A binder for this site has to grip a mostly helical surface that is rich in acidic side chains, with a few nonpolar ones among them. Charged and polar groups give up water when they are buried, so each needs a suitable partner, while nonpolar groups need a close fit. The target is an ATP-cone domain-containing protein from Candidatus Staskawiczbacteria, and the binder is a nanobody of 125 residues.

Target sequence: MANFVVKKDGTKSTFDIEKMKAGIKAAATEAELSDGEADNIAEEVSNLVTTSIEDQEEVTSSDIREKILSELDISYPIVAESWRSHEESKG

Starting nanobody: QVQLVESGGGSVQAGGSLRLSCAASGRTSLTVALAWFRQAPGKERENVAVISVLKGKTYYAESVKGRFTISRDNAKNTVYLQMNSLKPEDTAVYYCAASRTRLRGDYRPEKFDYWGQGTQVTVSS

Structure prediction before any mutation:
């Protein structure tokens, strides 16, 4: 299981699945999906990403982002678009 | 997957108007953009207009700017093409199309994953 996330500024934090779920849920909500749909997507995608990194001691936040978007692009492209659009609005 | 069905085609005299509809069904959450294409006999299929699902941003081919309007009704999963000031050169089969991926200004037919069967528009002088 992944133990640490290395952020863009070089700091480390413990991997937090609930923070990841919250981010996915926010993107789904912004894409106007229902609360139930957003919860289901967040649970499904976070479990897939967690499984994909479980044997890595450290992962970068960029790696986690790419894995989330890879899963969303396959099954929930509108949520992936919402996620990318949100990132672009922040510059 | 996603099914697209066009309607609203027909014959009209030059200067007239038509409104095309495209009903989307199935897993419509798979799509991030919808578009209208057209193909005249002996010519390649060309993009006419695009609309993004999330923000409703639109693109139009130069040949139709100011005359055609693409729009979407989220509640009905339907996209429309309002065609005004029609010209004989607008005569074509019109296709509805949808993309799973962000287009980034690339509106070639190869970028679209789902297609309708088309509806004929004929503009007579």
């Amino acid at each position: 299981m992944a133990n640490f996330v290395v952020k863009k500024d070089g700091t480390k934090s413990t991997f937090d699945i609930e923070k990841m779920k919250a981010g996915i849920k926010a993107a789904a909500t912004e894409a106007e999906l229902s609360d139930g749909e957003a919860d289901n997507i967040a649970e499904e995608v976070s479990n897939l990403v967690t499984t994909s990194i479980e044997d890595q001691e450290e992962v970068t936040s960029s790696d986690i982002r790419e894995k989330i978007l890879s899963e969303l692009d396959i099954s929930y492209p509108i949520v992936a678009e919402s996620w990318r659009s949100h990132e672009e609005s922040k510059g | 997957q996603v099914q697209l069905v066009e309607s609203g085609g027909g014959s009209v005299q030059a200067g007239g108007s038509l409104r095309l509809s495209c009903a989307a069904s199935g897993r419509t959450s798979l799509t991030v953009a919808l578009a209208w294409f057209r193909q005249a006999p002996g010519k390649e299929r060309e993009n006419v207009a695009v609309i993004s699902v999330l923000k409703g941003k639109t693109y139009y081919a130069e040949s139709v700017k100011g005359r055609f309007t693409i729009s979407r009704d989220n509640a009905k999963n339907t996209v429309y093409l309002q065609m005004n000031s029609l010209k004989p050169e607008d005569t074509a089969v019109y296709y509805c199309a949808a993309s799973r991926t962000r287009l980034r200004g690339d509106y070639r037919p190869e970028k679209f994953d789902y297609w309708g069967q088309g509806t004929q528009v004929t503009v007579s002088s």

Every structure and every change in binding described here comes from a computer model, and none is measured. Residues are numbered sequentially along each chain, without an antibody numbering scheme.

In the starting model, the binder's Leu30, Val32 and Val53 pack around the target's Pro77 and Ile78, and its Leu54 lies against Ala31, Glu81 and Ser82. The binder's Arg27, Arg100 and Arg102 supply the polar contacts. Each variant is made from the best design so far and compared with it.

## Variant 1: T31N

Consider T31N, in CDR1. Relative to the starting design, it lowers the predicted affinity. The binder's Thr31 only grazes the target's Ile78, and with asparagine the model finds no reliable placement for the nanobody. So slight a contact does little to explain the loss, and threonine stays.

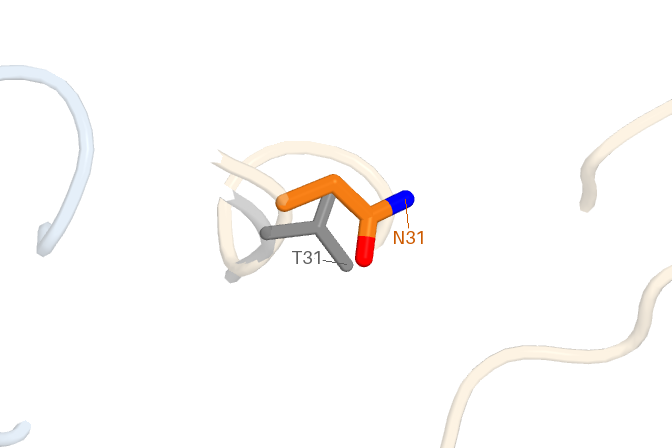
The T31N site, with the old side chain in gray and the new one in orange; target residues, blue in these close-ups, are too distant to appear here. Dashes in these pictures mark polar contacts in a single prediction; the description keeps to bonds found in a majority of the models.

## Variant 2: R27Y

Between the starting design and R27Y, the better predicted binder is the starting design. Arg27, in CDR1, hydrogen-bonds to the backbone of the target's Ser75, and the tyrosine variant has no dependable pose. A rigid, neutral ring may be a poor substitute for a flexible, charged donor reaching toward the backbone.

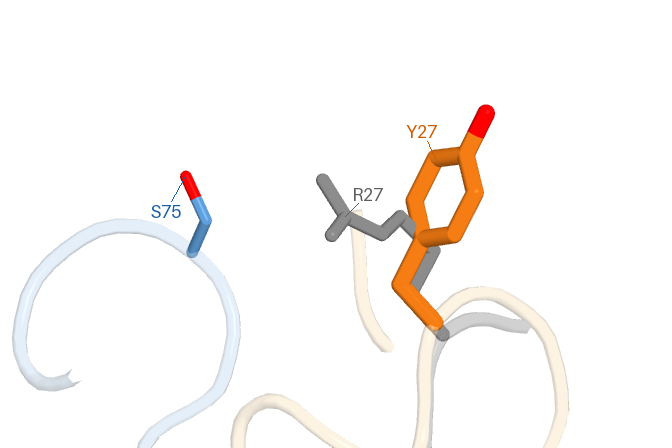
R27Y beside the target's Ser75.

## Variant 3: L30I

The L30I mutation is predicted to reduce affinity. The binder's Leu30 rests on the target's Pro77, whereas the isoleucine variant cannot be placed with confidence. The two side chains are isomers, but isoleucine branches next to the backbone, which may disturb the loop or its fit against the proline ring.

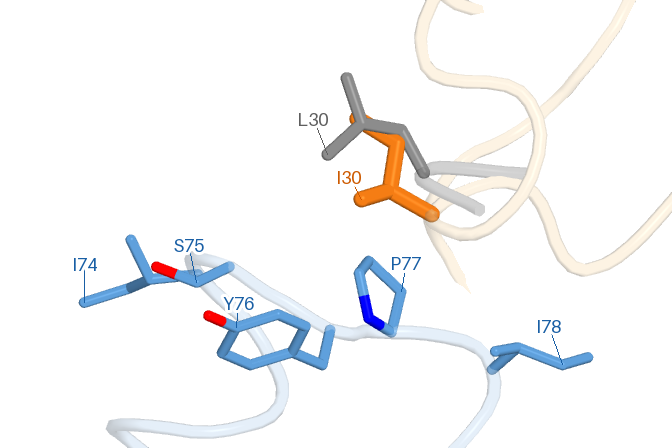
L30I laid onto the earlier design's pose, near target residues Ile74 through Ile78.

## Variant 4: R100Y

The R100Y mutant is expected to bind less tightly than the starting design. Arg100, in CDR3, hydrogen-bonds to the backbone of the target's Asp73 and Ile74. With tyrosine, the binding arrangement becomes uncertain. Arginine's guanidinium group can donate to neighboring carbonyls at once, a role that a lone hydroxyl probably cannot fill.

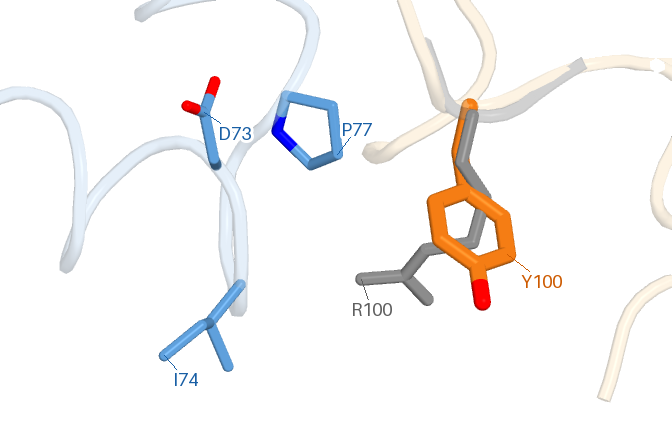
R100Y laid onto the earlier design's pose, with the target's Asp73, Ile74 and Pro77.

## Variant 5: S29M

With S29M, the predicted affinity rises above that of the starting design. The binder's Ser29 barely reaches the target's Pro77 and Ile78. Met29 packs against Tyr76, and its backbone hydrogen-bonds to the backbone of Ile78. Methionine's flexible, nonpolar chain suits an aromatic neighbor, and that packing may settle CDR1 where the backbone bond can form. S29M is carried forward.

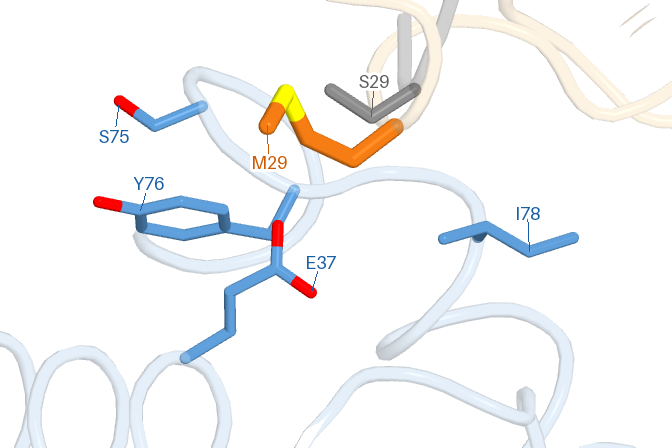
S29M among the target's Glu37, Ser75, Tyr76 and Ile78.

## Variant 6: R102Y

Of the S29M design and its R102Y variant, the model favors the former by a wide margin. Arg102, in CDR3, forms salt bridges with the target's Glu81 and Glu88, and the tyrosine variant yields no trustworthy complex. The likely cause is that these carboxylates lose their positive partner.

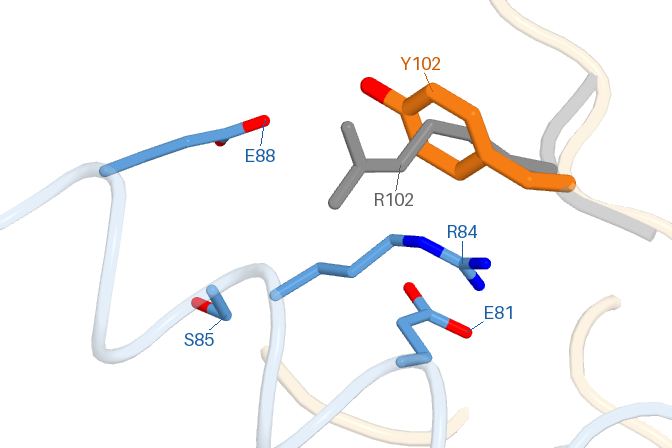
R102Y facing the target's Glu81, Arg84, Ser85 and Glu88.

## Variant 7: R100K

R100K comes out as strongly affinity-reducing in the prediction. Lysine keeps the positive charge, yet no convincing pose replaces the one in which Arg100 bonds to the target's Asp73 and Ile74 backbone. Charge alone therefore seems insufficient, and arginine's reach and flat array of donors probably matter.

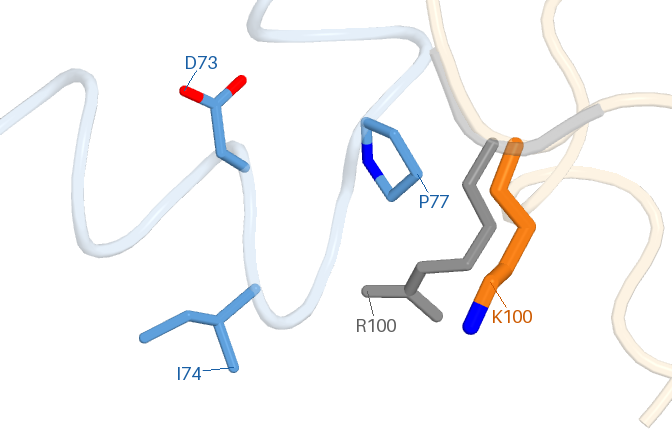
R100K near the target's Asp73, Ile74 and Pro77.

## Variant 8: T31Y

The T31Y mutant should, by the model, bind more tightly than the best design so far. Like the threonine before it, Tyr31 only brushes the target's Ile78, but the neighboring Val32 gains packing against the target's Glu81. Since asparagine fared worse here and tyrosine adds no direct contact, the benefit may come from how the ring positions the loop. T31Y joins S29M.

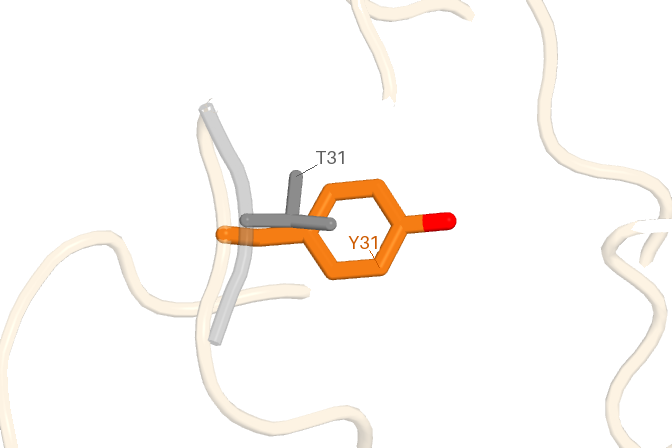
The T31Y site, with no target residue close enough to be drawn.

## Variant 9: R102F

Now take R102F, which sharply lowers the predicted affinity relative to the S29M/T31Y design. Phenylalanine offers neither charge nor hydrogen bonds in place of Arg102's salt bridges to the target's Glu81 and Glu88, and the model cannot settle on a pose. As with tyrosine, an aromatic ring appears ill matched to this acidic patch.

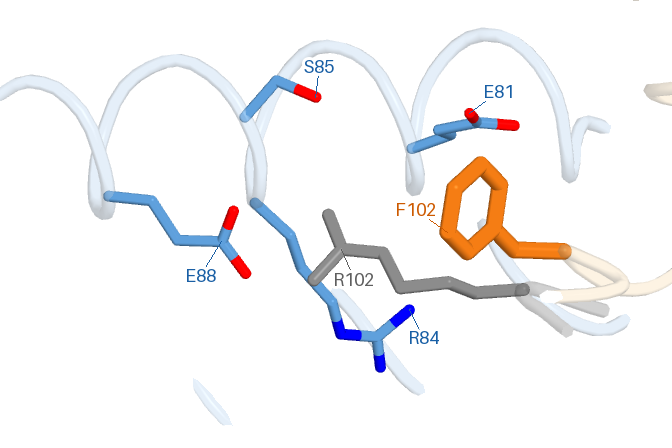
R102F with the target's Glu81, Arg84, Ser85 and Glu88.

## Variant 10: V32L

Set against V32L, the best design so far remains the better predicted binder. Leucine packs on the same target residues as valine, namely Pro77, Ile78 and Glu81, and the binder's Arg102 even gains packing on Glu81. These contacts do not account for the decline, though the smaller valine may simply fit with less strain.

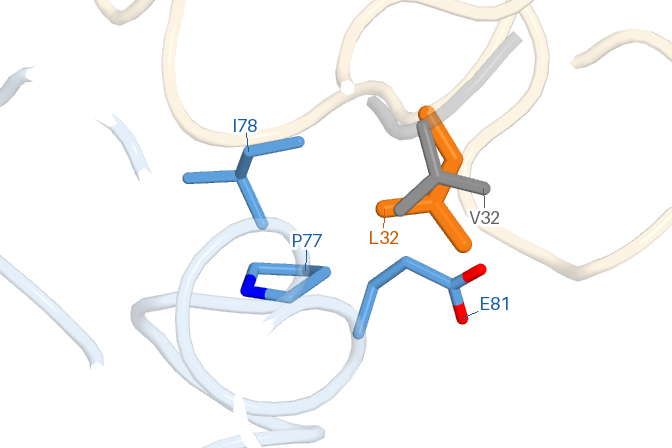
V32L against the target's Pro77, Ile78 and Glu81.

## Variant 11: L30F

The model classes L30F as roughly neutral for affinity. Leu30 by now packs on the target's Ser75 and Pro77. Phe30 keeps only Ser75, and the binder's Arg27 loses its hydrogen bond to that residue's backbone. The broad ring may make up for these losses, and unlike isoleucine it shares leucine's unbranched first carbon. With no clear gain, leucine stays.

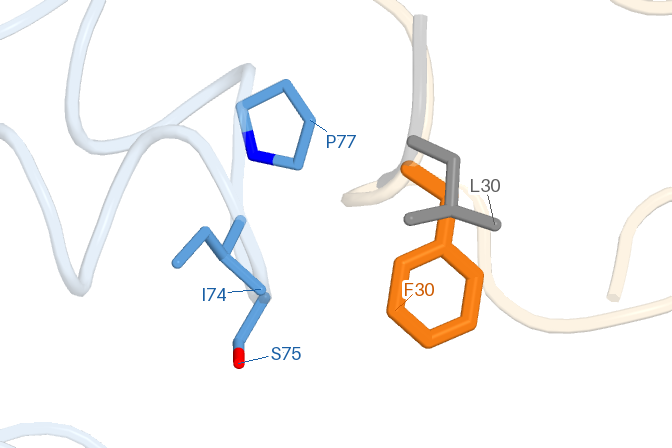
L30F beside the target's Ile74, Ser75 and Pro77.

## Variant 12: V53R

The V53R mutant is expected to hold the target more tightly than the best design so far. In CDR2, Arg53 packs on the target's Ile78 as valine does, while the binder's Leu54 loses contact with Ala31. No new salt bridge appears, so the contacts leave the gain unexplained. Arginine's hydrocarbon stem may preserve the packing while its charge complements the acidic surface from a distance. V53R is kept.

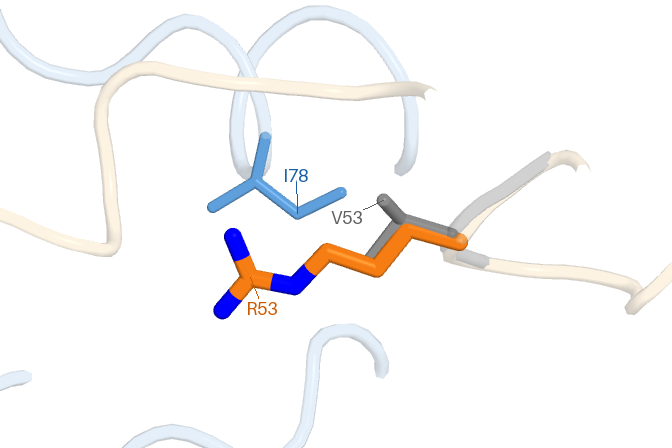
V53R next to the target's Ile78.

## Variant 13: R102S

Consider R102S on the S29M/T31Y/V53R design: the computed affinity falls steeply. Ser102 hydrogen-bonds to the target's Glu81, but the salt bridges to Glu81 and Glu88 are gone. In CDR1, Arg27 also loses its bond to the target's Ser75, and Leu30 its packing on Pro77. Every neutral replacement tried here fares much worse, suggesting that Arg102's charge and reach help position the whole binder.

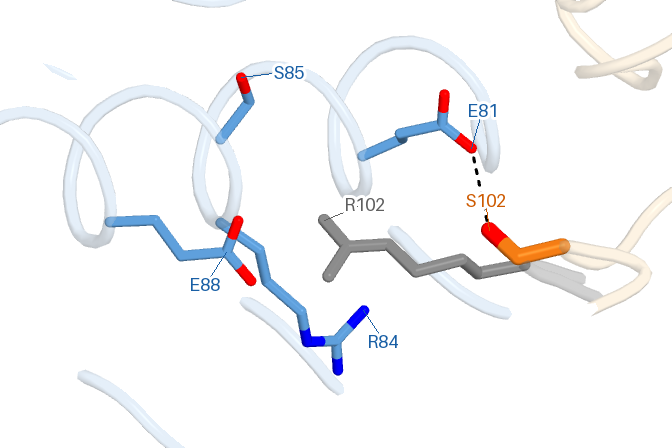
R102S opposite the target's Glu81, Arg84, Ser85 and Glu88.

## Variant 14: K111R

Between the best design so far and K111R, neither is clearly the better predicted binder. This CDR3 position makes no steady contact with the target as lysine or as arginine, and the charge is unchanged. The binder's Leu54 picks up packing on the target's Ala31 and Ile78 without evident benefit, so lysine is retained.

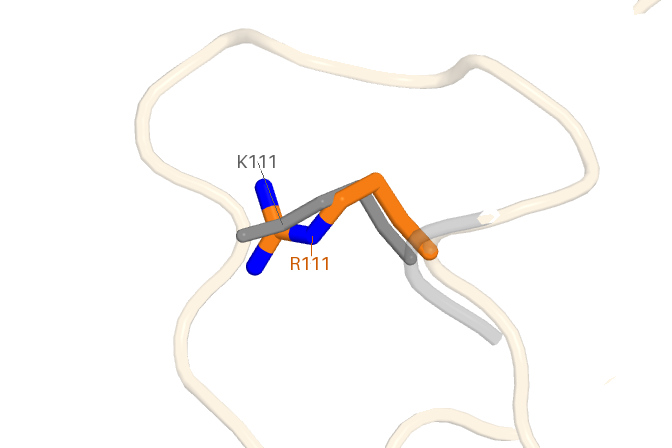
The K111R site, with no target residue near enough to show.

## Variant 15: R53G

R53G is predicted to weaken binding greatly. Glycine removes the side chain that packs on the target's Ile78, and the model no longer places the nanobody reliably. Valine and arginine both provide that packing, so its loss is a plausible cause, along with the lost charge and a looser CDR2.

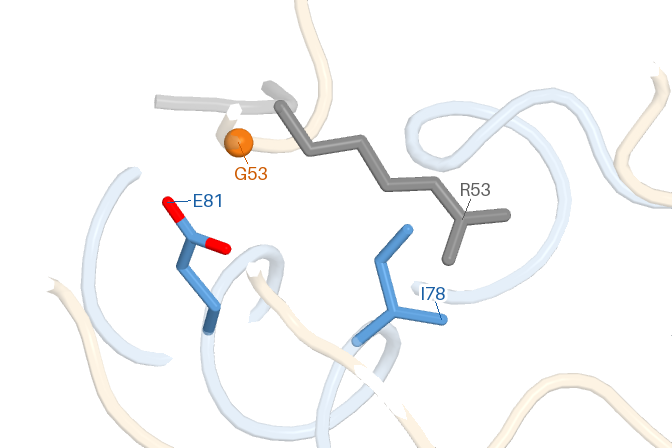
R53G near the target's Ile78 and Glu81.

## Variant 16: R100L

The R100L mutant is expected to bind far more weakly than the best design so far. Leucine's side chain cannot donate the hydrogen bonds that Arg100 makes to the target's Asp73 and Ile74 backbone, and no credible pose emerges. Together with tyrosine and lysine, this points to a specific need for the guanidinium group.

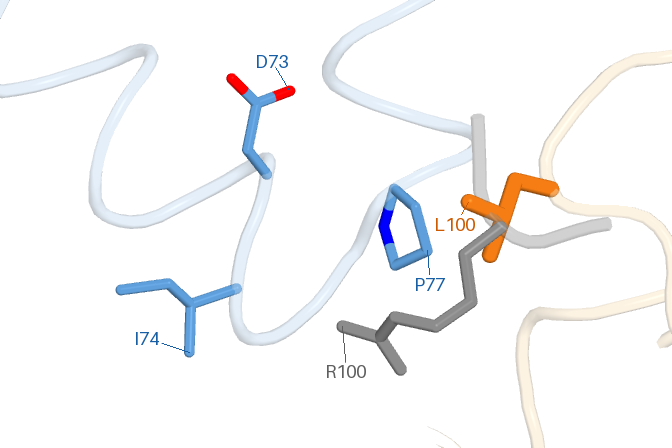
R100L with the target's Asp73, Ile74 and Pro77.

## The resulting design

The best design overall is S29M/T31Y/V53R. It is predicted to bind far better than the starting nanobody, although confidence in its modelled interface is only moderate. That model also shows a hydrogen bond from the binder's framework Asn74 to the target's Glu32.

Final sequence: QVQLVESGGGSVQAGGSLRLSCAASGRTMLYVALAWFRQAPGKERENVAVISRLKGKTYYAESVKGRFTISRDNAKNTVYLQMNSLKPEDTAVYYCAASRTRLRGDYRPEKFDYWGQGTQVTVSS

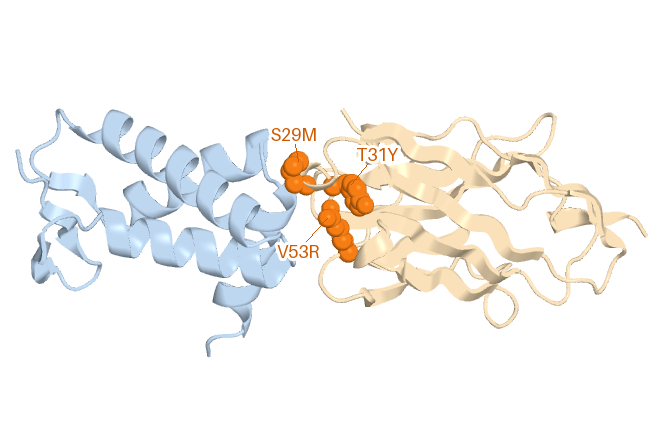
The whole final complex, with the target in pale blue, the binder in pale orange and the side chains changed by S29M/T31Y/V53R as orange spheres.

## What this target wants

The predictions favor arginines that anchor the binder around a nonpolar patch. Arg102 pairs with the target's Glu81 and Glu88, while Arg100 and Arg27 donate hydrogen bonds to the backbone from Asp73 to Ser75.

Around the target's Tyr76, Pro77 and Ile78, the model prefers well-fitted packing: methionine at binder position 29, leucine or phenylalanine at 30, and valine at 32. Position 53 does best with arginine lying against Ile78, and tyrosine at 31 seems to help indirectly.

The predictions argue against neutral residues at 102, tyrosine at 27, glycine at 53 and asparagine at 31. They also warn against assuming that a similar side chain is a safe one, since lysine at 100, isoleucine at 30 and leucine at 32 all lower the computed affinity.